Interviewer: The target is a PRD domain-containing protein from Lactobacillaceae: MAVGVTTIIKEVEDLVKDYFHTEFDEQSLNYYRFITHLKFFAQRILLGKHYDDDEDADLLKTLQVRYAKPYACTLKIQAFIQTKYHFEINNSELLYLTVHINRLVRNL

The starting minibinder is: MSSFYLDILESIIEKEIKKNAENSESEKKEKDIAKDMIEIFEELVEEDPSNEEAALRFVLRRFRSEVELIKDEEKKKKKQ

Predicted structure:
């Protein structure tokens, strides 16, 4: 049976919840945006569609210090996705996930 | 100055939504993405103002990619 977009969203959401030992307000705008972006992320994984642009390494480096915990969480997501789905997560995807995870957890 | 790049970003996105959106529903989805991309741009520039050009290019690529996925979903919806 095909593993769908919803399964990947759930798996990533659970990784974030476990990393931060928290639940999210499913009525919040930040949650809506996070899930919306996870949908697009999951679609790219299932299609095997990558961004072929490494320009984002400097931007990501800027965030690694200030957003250290969201970045560390993103690296766990990277390991999981690469292991289970054999999809390489590049700097553009790491940056994208880190920003959205930070928004979700910065007020907890 | 972040206001110049922000004005450029907003102008490009506004023009692209006008060209891309086929109805009020898709226009609303594209505007939601646009708000998110503007906020991401502002966060990246706030962290380091020298990020302005790189942040602009990053959020525009993301905006266009997500709009393309919306268009693909719209096509599947019409077939059903």
């Amino acid at each position: 049976m095909a593993v769908g977009v919803t399964t990947i969203i759930k798996e990533v959401e659970d990784l974030v919840k476990d990393y931060f030992h928290t639940e999210f307000d499913e009525q919040s705008l930040n949650y809506y945006r996070f899930i919306t972006h996870l949908k697009f992320f999951a679609q790219r994984i299932l299609l095997g569609k990558h961004y072929d642009d490494d320009e984002d390494a400097d931007l990501l480096k800027t965030l690694q210090v200030r957003y250290a915990k969201p970045y560390a969480c993103t690296l766990k997501i990277q390991a999981f996705i690469q292991t289970k789905y054999h999809f390489e997560i590049n700097n553009s995807e790491l940056l994208y996930l880190t920003v959205h995870i930070n928004r979700l957890v910065r007020n907890l | 100055m972040s206001s110049f790049y922000l004005d450029i970003l907003e102008s490009i996105i506004e023009k692209e939504i006008k060209k891309n959106a086929e109805n009020s529903e898709s226009e609303k989805k594209e505007k939601d993405i646009a708000k998110d991309m503007i906020e991401i741009f502002e966060e990246l520039v706030e962290e380091d103002p020298s990020n302005e050009e790189a942040a602009l290019r990053f959020v525009l690529r993301r905006f266009r990619s997500e709009v393309e996925l919306i268009k693909d979903e719209e096509k599947k919806k019409k077939k059903q």

Designer: Every structure and binding change here is computed from modelled interfaces, and none is measured.

Interviewer: The first round mutates the binder with N51A, A55V and L69F. What happens?

Designer: Predicted binding is about the same, so the starting design remains the incumbent. V55 gains contact with target L59, while binder positions 51 and 54 largely lose it. F69 leaves target F40 for Q43, L47 and Y51. These exchanges may simply cancel.

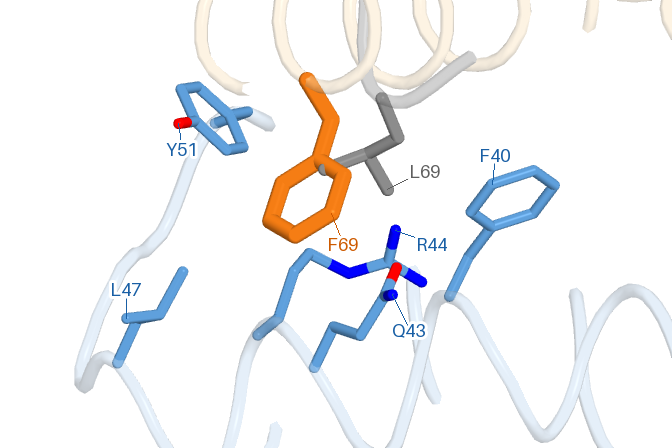
L69F near target F40, Q43, L47 and Y51, with the old side chain gray, the new orange and target residues blue. Only one of the repeated predictions is pictured each time, with dashes for its possible hydrogen bonds; the text counts only contacts that most of the models share.

Interviewer: What about A54I with F58W, in helix 3?

Designer: The pair is predicted to impair binding and is dropped. A54 rests against target L59, and F58 sits among target D56, L59, L95 and Y96. Larger side chains may crowd this patch, but the variant's pose is too uncertain to tell.

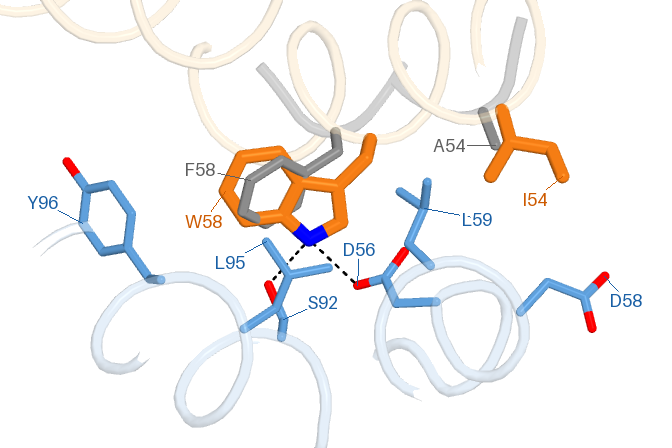
F58W and A54I with target D56, L59, L95 and Y96.

Interviewer: And E47K, in helix 2?

Designer: It is predicted to impair binding, so E47 stays. The glutamate forms a salt bridge with target R66, which the lysine hardly reaches. A positive charge probably suits that arginine poorly.

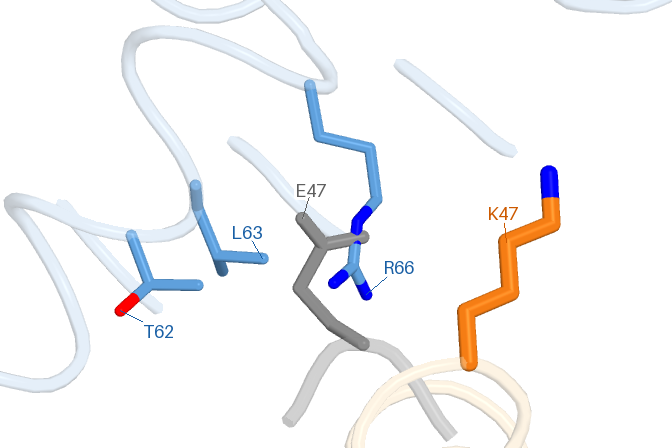
E47K beside target T62, L63 and R66.

Interviewer: How do E39Q, R62N and I70R fare?

Designer: Together they are predicted to impair binding and are discarded. Q39 loses salt bridges to target R33 and R103. N62 gives up the bridge to target E93 and the hydrogen bond to target Y51, and R70 abandons target F40. Any of these losses could matter.

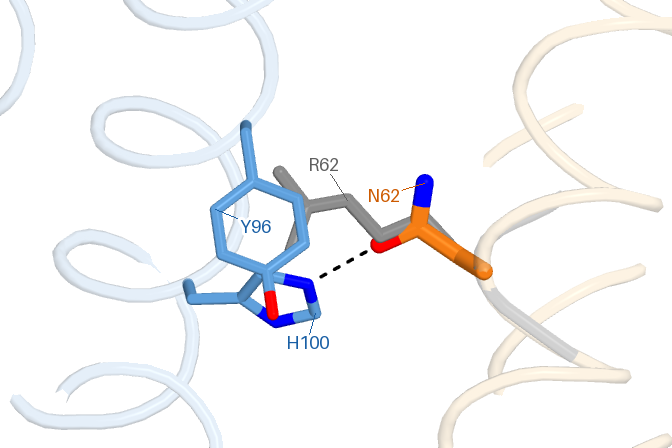
R62N with target Y96 and H100, the old binder laid onto the new pose.

Interviewer: What does S24P do?

Designer: Predicted binding hardly moves, and the incumbent stands. Neither serine nor proline at this helix 2 position keeps contact with the target.

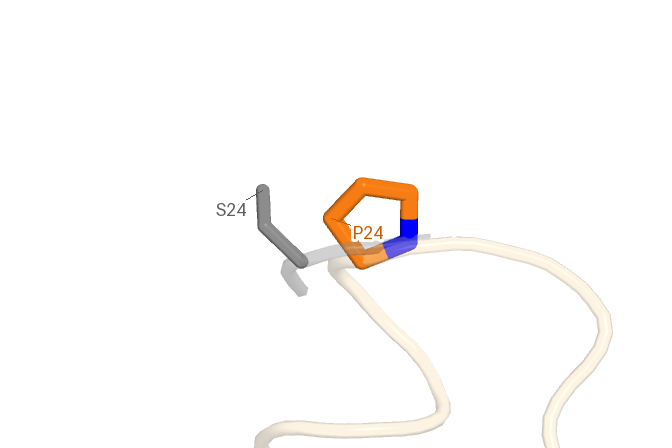
S24P, with no target residue close enough to draw.

Interviewer: And S50E, in the loop between helices 2 and 3?

Designer: This is predicted to improve binding and becomes the incumbent. Neither residue steadily touches the target, so the effect looks indirect. Nearby binder D48 gains contact with target L59 and a hydrogen bond to T62, perhaps because the loop settles differently, although binder R61 loses its bridge to target D53.

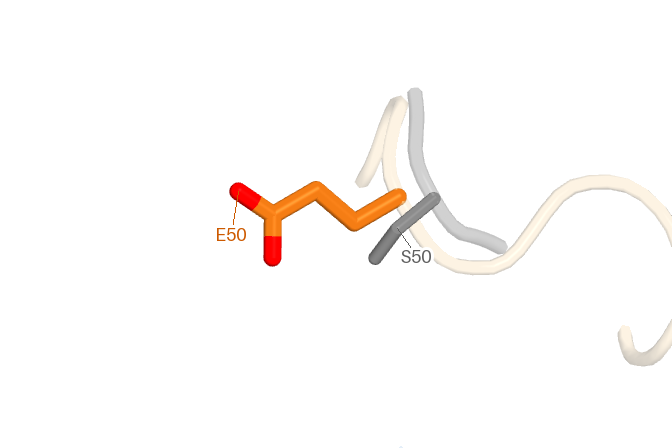
S50E, with no target residue within drawing range.

Interviewer: What comes of D36E, F58K and E73W?

Designer: They are predicted to impair binding severely, and none is kept. In the incumbent, D36 pairs with target R33 and R103, F58 lies against target L95 and Y96, and E73 pairs with target K39. A charge in that hydrophobic patch could be costly, but there is no reliable pose and no way to separate the three.

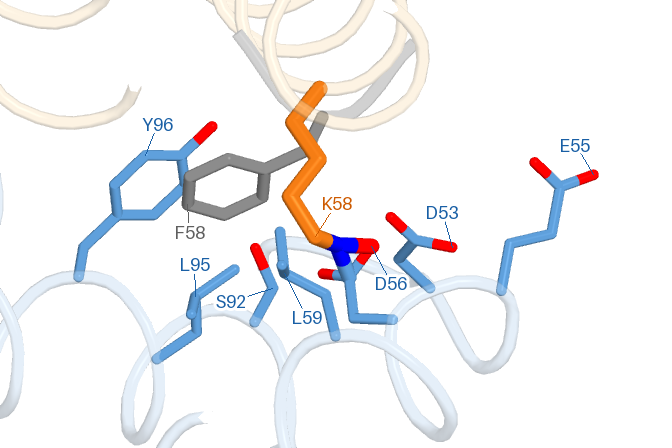
F58K among target D56, L59, L95 and Y96.

Interviewer: How about L44Q with L69M?

Designer: Binding is predicted to be greatly impaired, so both leucines remain. L44 only grazes target L63, L95 and V99, while L69 meets target F40 and Q43. Polar glutamine may be unwelcome on such a greasy surface, though the variant's placement is too doubtful to confirm it.

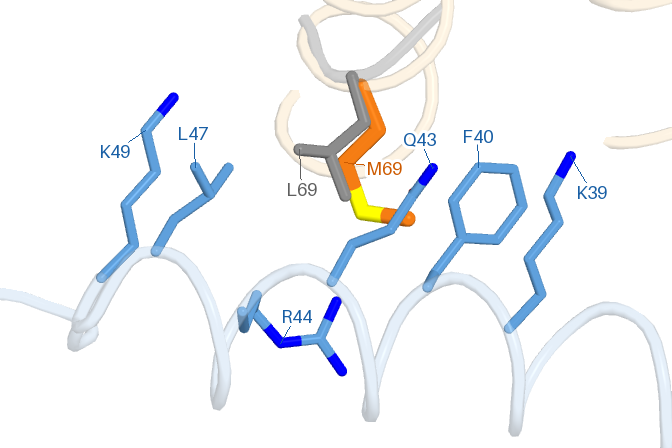
L69M near target F40 and Q43, the variant laid onto the earlier design's pose.

Interviewer: What follows from A55I and V59L, in helix 3?

Designer: They are predicted to improve binding, and both join the incumbent. Isoleucine sits against target L59, which alanine scarcely reached, and the new leucine brushes target Y96. Binder I40 and L44 also gain contact with target Y96 and V99, respectively. Fuller hydrophobic packing plausibly outweighs the hydrogen bonds lost to target H37 and Y67.

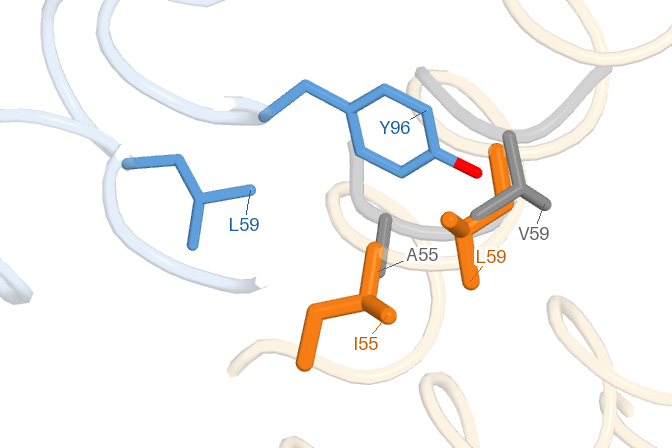
A55I and V59L with target L59 and Y96.

Interviewer: And M37L, F58Y and R62L?

Designer: The set is predicted to impair binding sharply and is rejected. L37 largely loses target Y96, and Y58 gains backbone hydrogen bonds to the target but leaves its L59. L62 still touches target Y51 and Y96, yet cannot replace arginine's links to target S92 and E93.

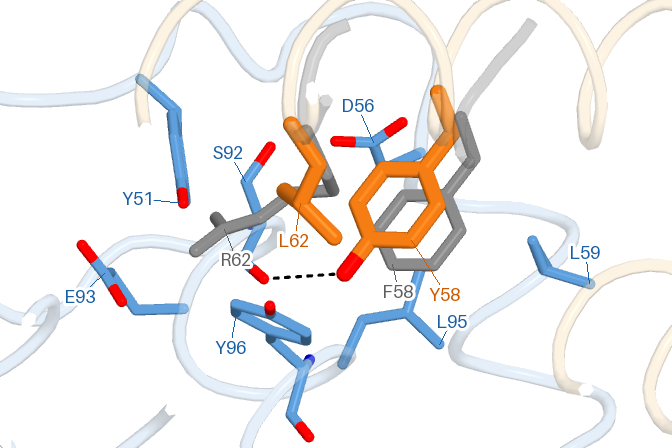
F58Y and R62L with target Y51, L59, S92, E93 and Y96.

Interviewer: What about R57K, R61K and R62H?

Designer: Predicted binding is essentially unchanged, so the arginines stay. K57 loses target E55, but K61 pairs with target D54 and E55. H62 hydrogen-bonds to target Y51 and S92 and still meets Y96, suggesting that the bridge to target E93 is dispensable when those contacts survive.

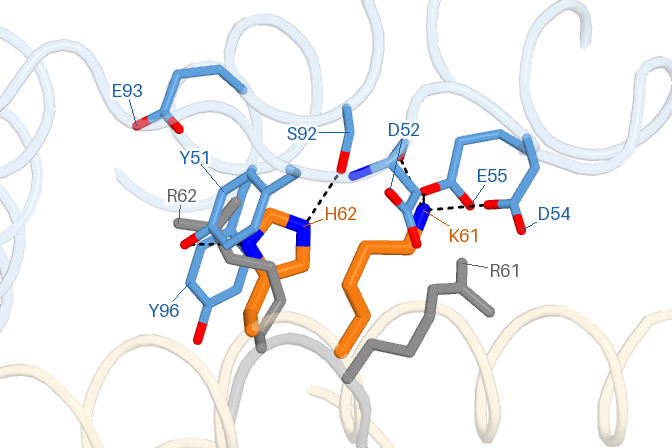
R62H and R61K with target Y51, D54, E55, S92 and Y96.

Interviewer: How do M37L and R62L fare alongside E68K?

Designer: A large impairment of binding is predicted, and the incumbent holds. L37 leaves target Y96, L62 loses the polar links to target Y51, S92 and E93, and position 68 makes no lasting contact either way. Both rounds containing M37L and R62L do badly, which casts suspicion on that pair without singling out either.

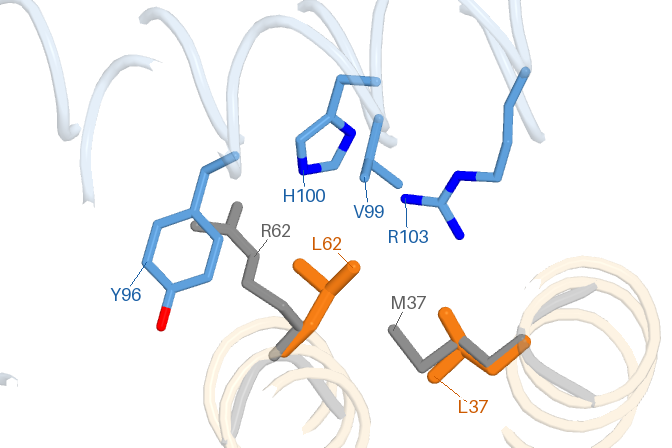
R62L and M37L with target Y96, V99 and R103, the old binder laid onto the new pose.

Interviewer: And E39Q alone?

Designer: It leaves predicted binding about level and is not adopted. A hydrogen bond to target R33 replaces salt bridges to R33 and R103. Charge seems optional here, which hints that R62N or I70R caused the earlier setback, though the incumbent has since changed.

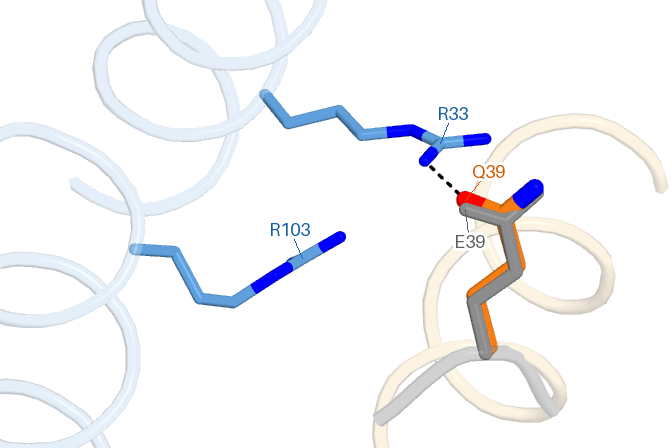
E39Q with target R33 and R103.

Interviewer: What happens with E39D, D48E and E66I?

Designer: The combination is predicted to improve binding and becomes the incumbent. D39 keeps the bridge to target R33 but not R103. In the loop, the longer E48 reaches target T62 and pairs with R66. I66 meets target F40 as the glutamate did, offering a nonpolar partner for the ring. The latter two are plausible contributors, but neither is isolated.

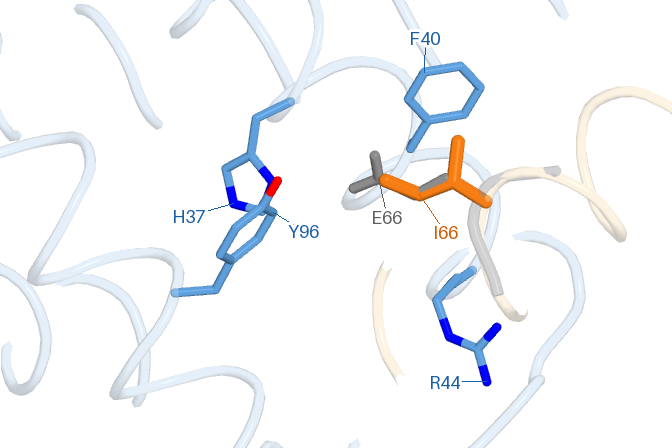
E66I with target H37, F40, R44 and Y96.

Interviewer: And D39W?

Designer: Tryptophan is predicted to impair binding, so D39 stays. It lies against target L29 and R33 but forfeits the salt bridge. Since glutamine was tolerated, the position probably wants a polar partner for R33 more than bulk.

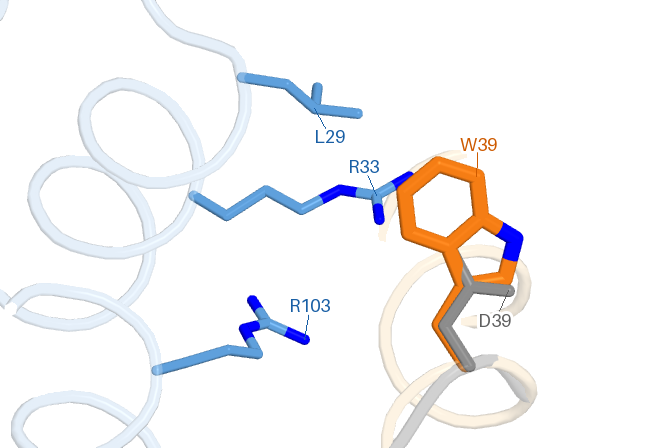
D39W with target L29, R33 and R103.

Interviewer: What about E48D with R61K?

Designer: There is little predicted change in binding, and neither is retained. D48 loses the bridge to target R66, while K61 pairs with target D54 and E55 instead of E55 and D56. That tempers any credit given to E48.

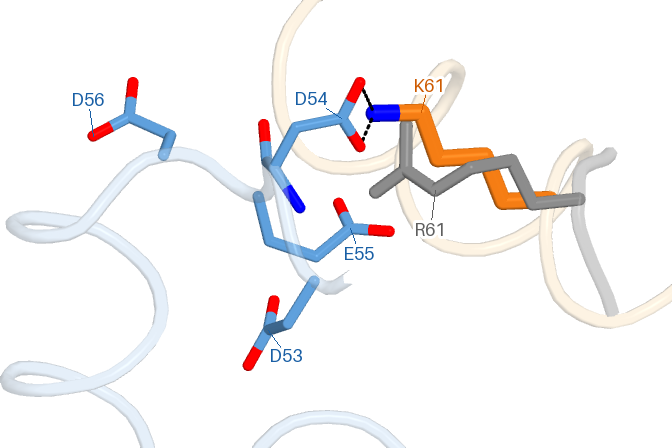
R61K with target D53, D54, E55 and D56.

Interviewer: How do E14A, D36L and D72E turn out?

Designer: They are predicted to impair binding heavily and are set aside. Position 14, in helix 1, lies off the interface, and E72 preserves the bridge to target K49. L36 loses bridges to target R33 and R103, making it the likeliest cause, though it is not tested alone.

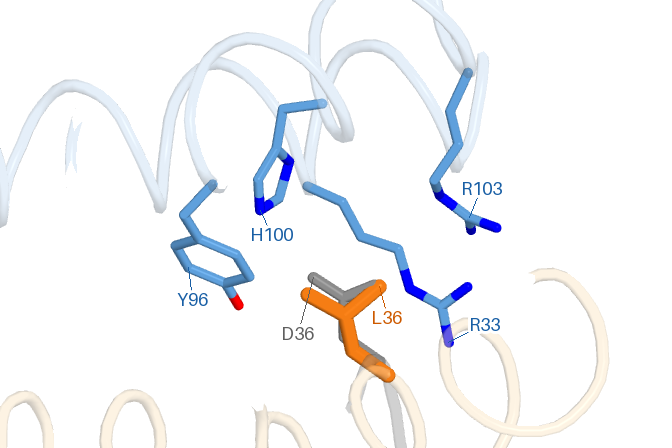
D36L with target R33, Y96, H100 and R103.

Interviewer: And L59Y with S65D?

Designer: These are predicted to impair binding, leaving the incumbent in place. D65 loses serine's hydrogen bonds to target R44 and Y51. Y59 only skims target V99 and H100, while binder I40 and F58 shed hydrophobic contacts, possibly displaced by the larger ring.

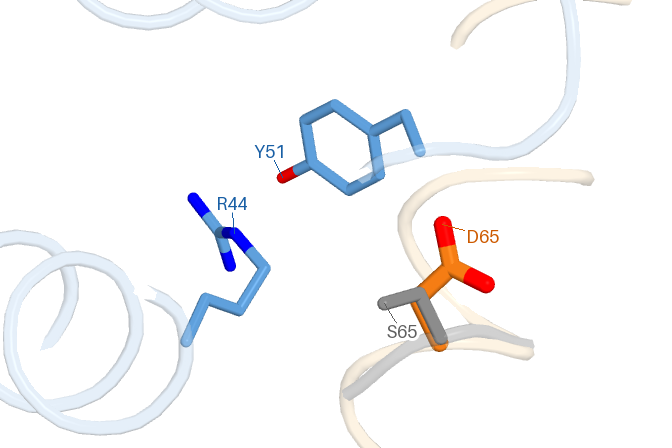
S65D with target R44 and Y51.

Interviewer: What does L44S do?

Designer: It is predicted to impair binding, so L44 is kept. Leucine nestles against target L63, Y67 and V99, whereas serine just brushes Y67. This single mutation supports the inference that position 44 needs a hydrophobic side chain.

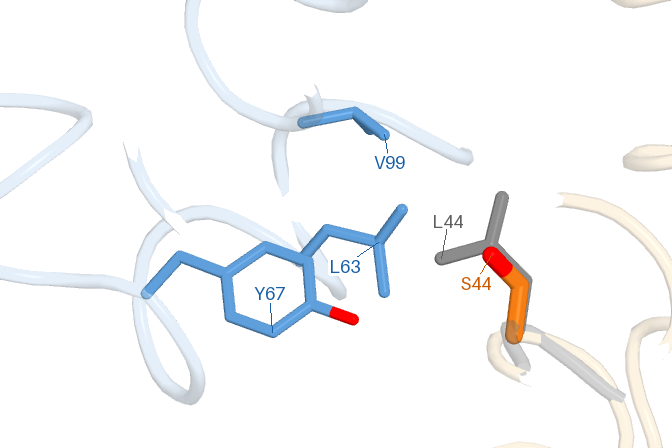
L44S with target L63, Y67 and V99.

Interviewer: Which design is best overall?

Designer: The incumbent carrying E39D, D48E, S50E, A55I, V59L and E66I has a confidently modelled interface and is predicted to bind far better than the start: MSSFYLDILESIIEKEIKKNAENSESEKKEKDIAKDMIDIFEELVEEEPENEEAILRFLLRRFRSIVELIKDEEKKKKKQ

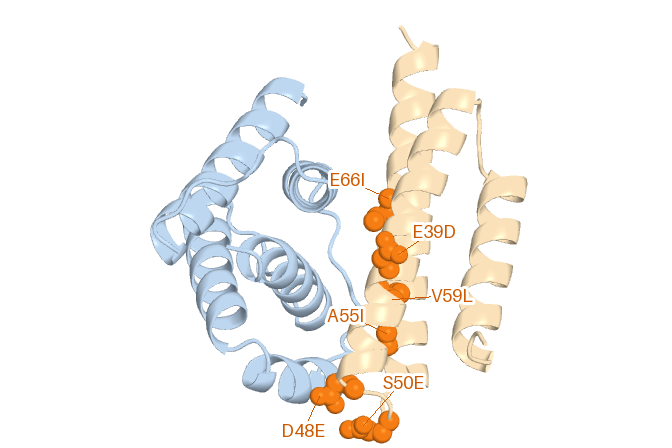
The final complex, with the target pale blue, the binder pale orange and side chains that differ from the start as orange spheres.

Interviewer: What does this target want from a binder?

Designer: The predictions favor hydrophobic side chains on helices 2 and 3. Binder M37, I40, L44, I55 and F58 cover the target surface around L59, L63, L95, Y96 and V99, while I33, I66, L69 and I70 gather at target F40.

Around these, they favor acids at binder 36, 43 and 47 facing target R33, R103, R106 and R66, a polar residue at 39, and glutamate at 50. Binder 61 suits arginine or lysine against the target's acidic loop. Position 62 takes arginine or histidine reaching target Y51 and S92, and serine at 65 bonds to target R44 and Y51.

The clearest things to avoid are lysine at 47, tryptophan at 39 and serine at 44. Replacing F58 or D36, or combining leucines at 37 and 62, also looks unfavorable, although that evidence comes only from grouped mutations.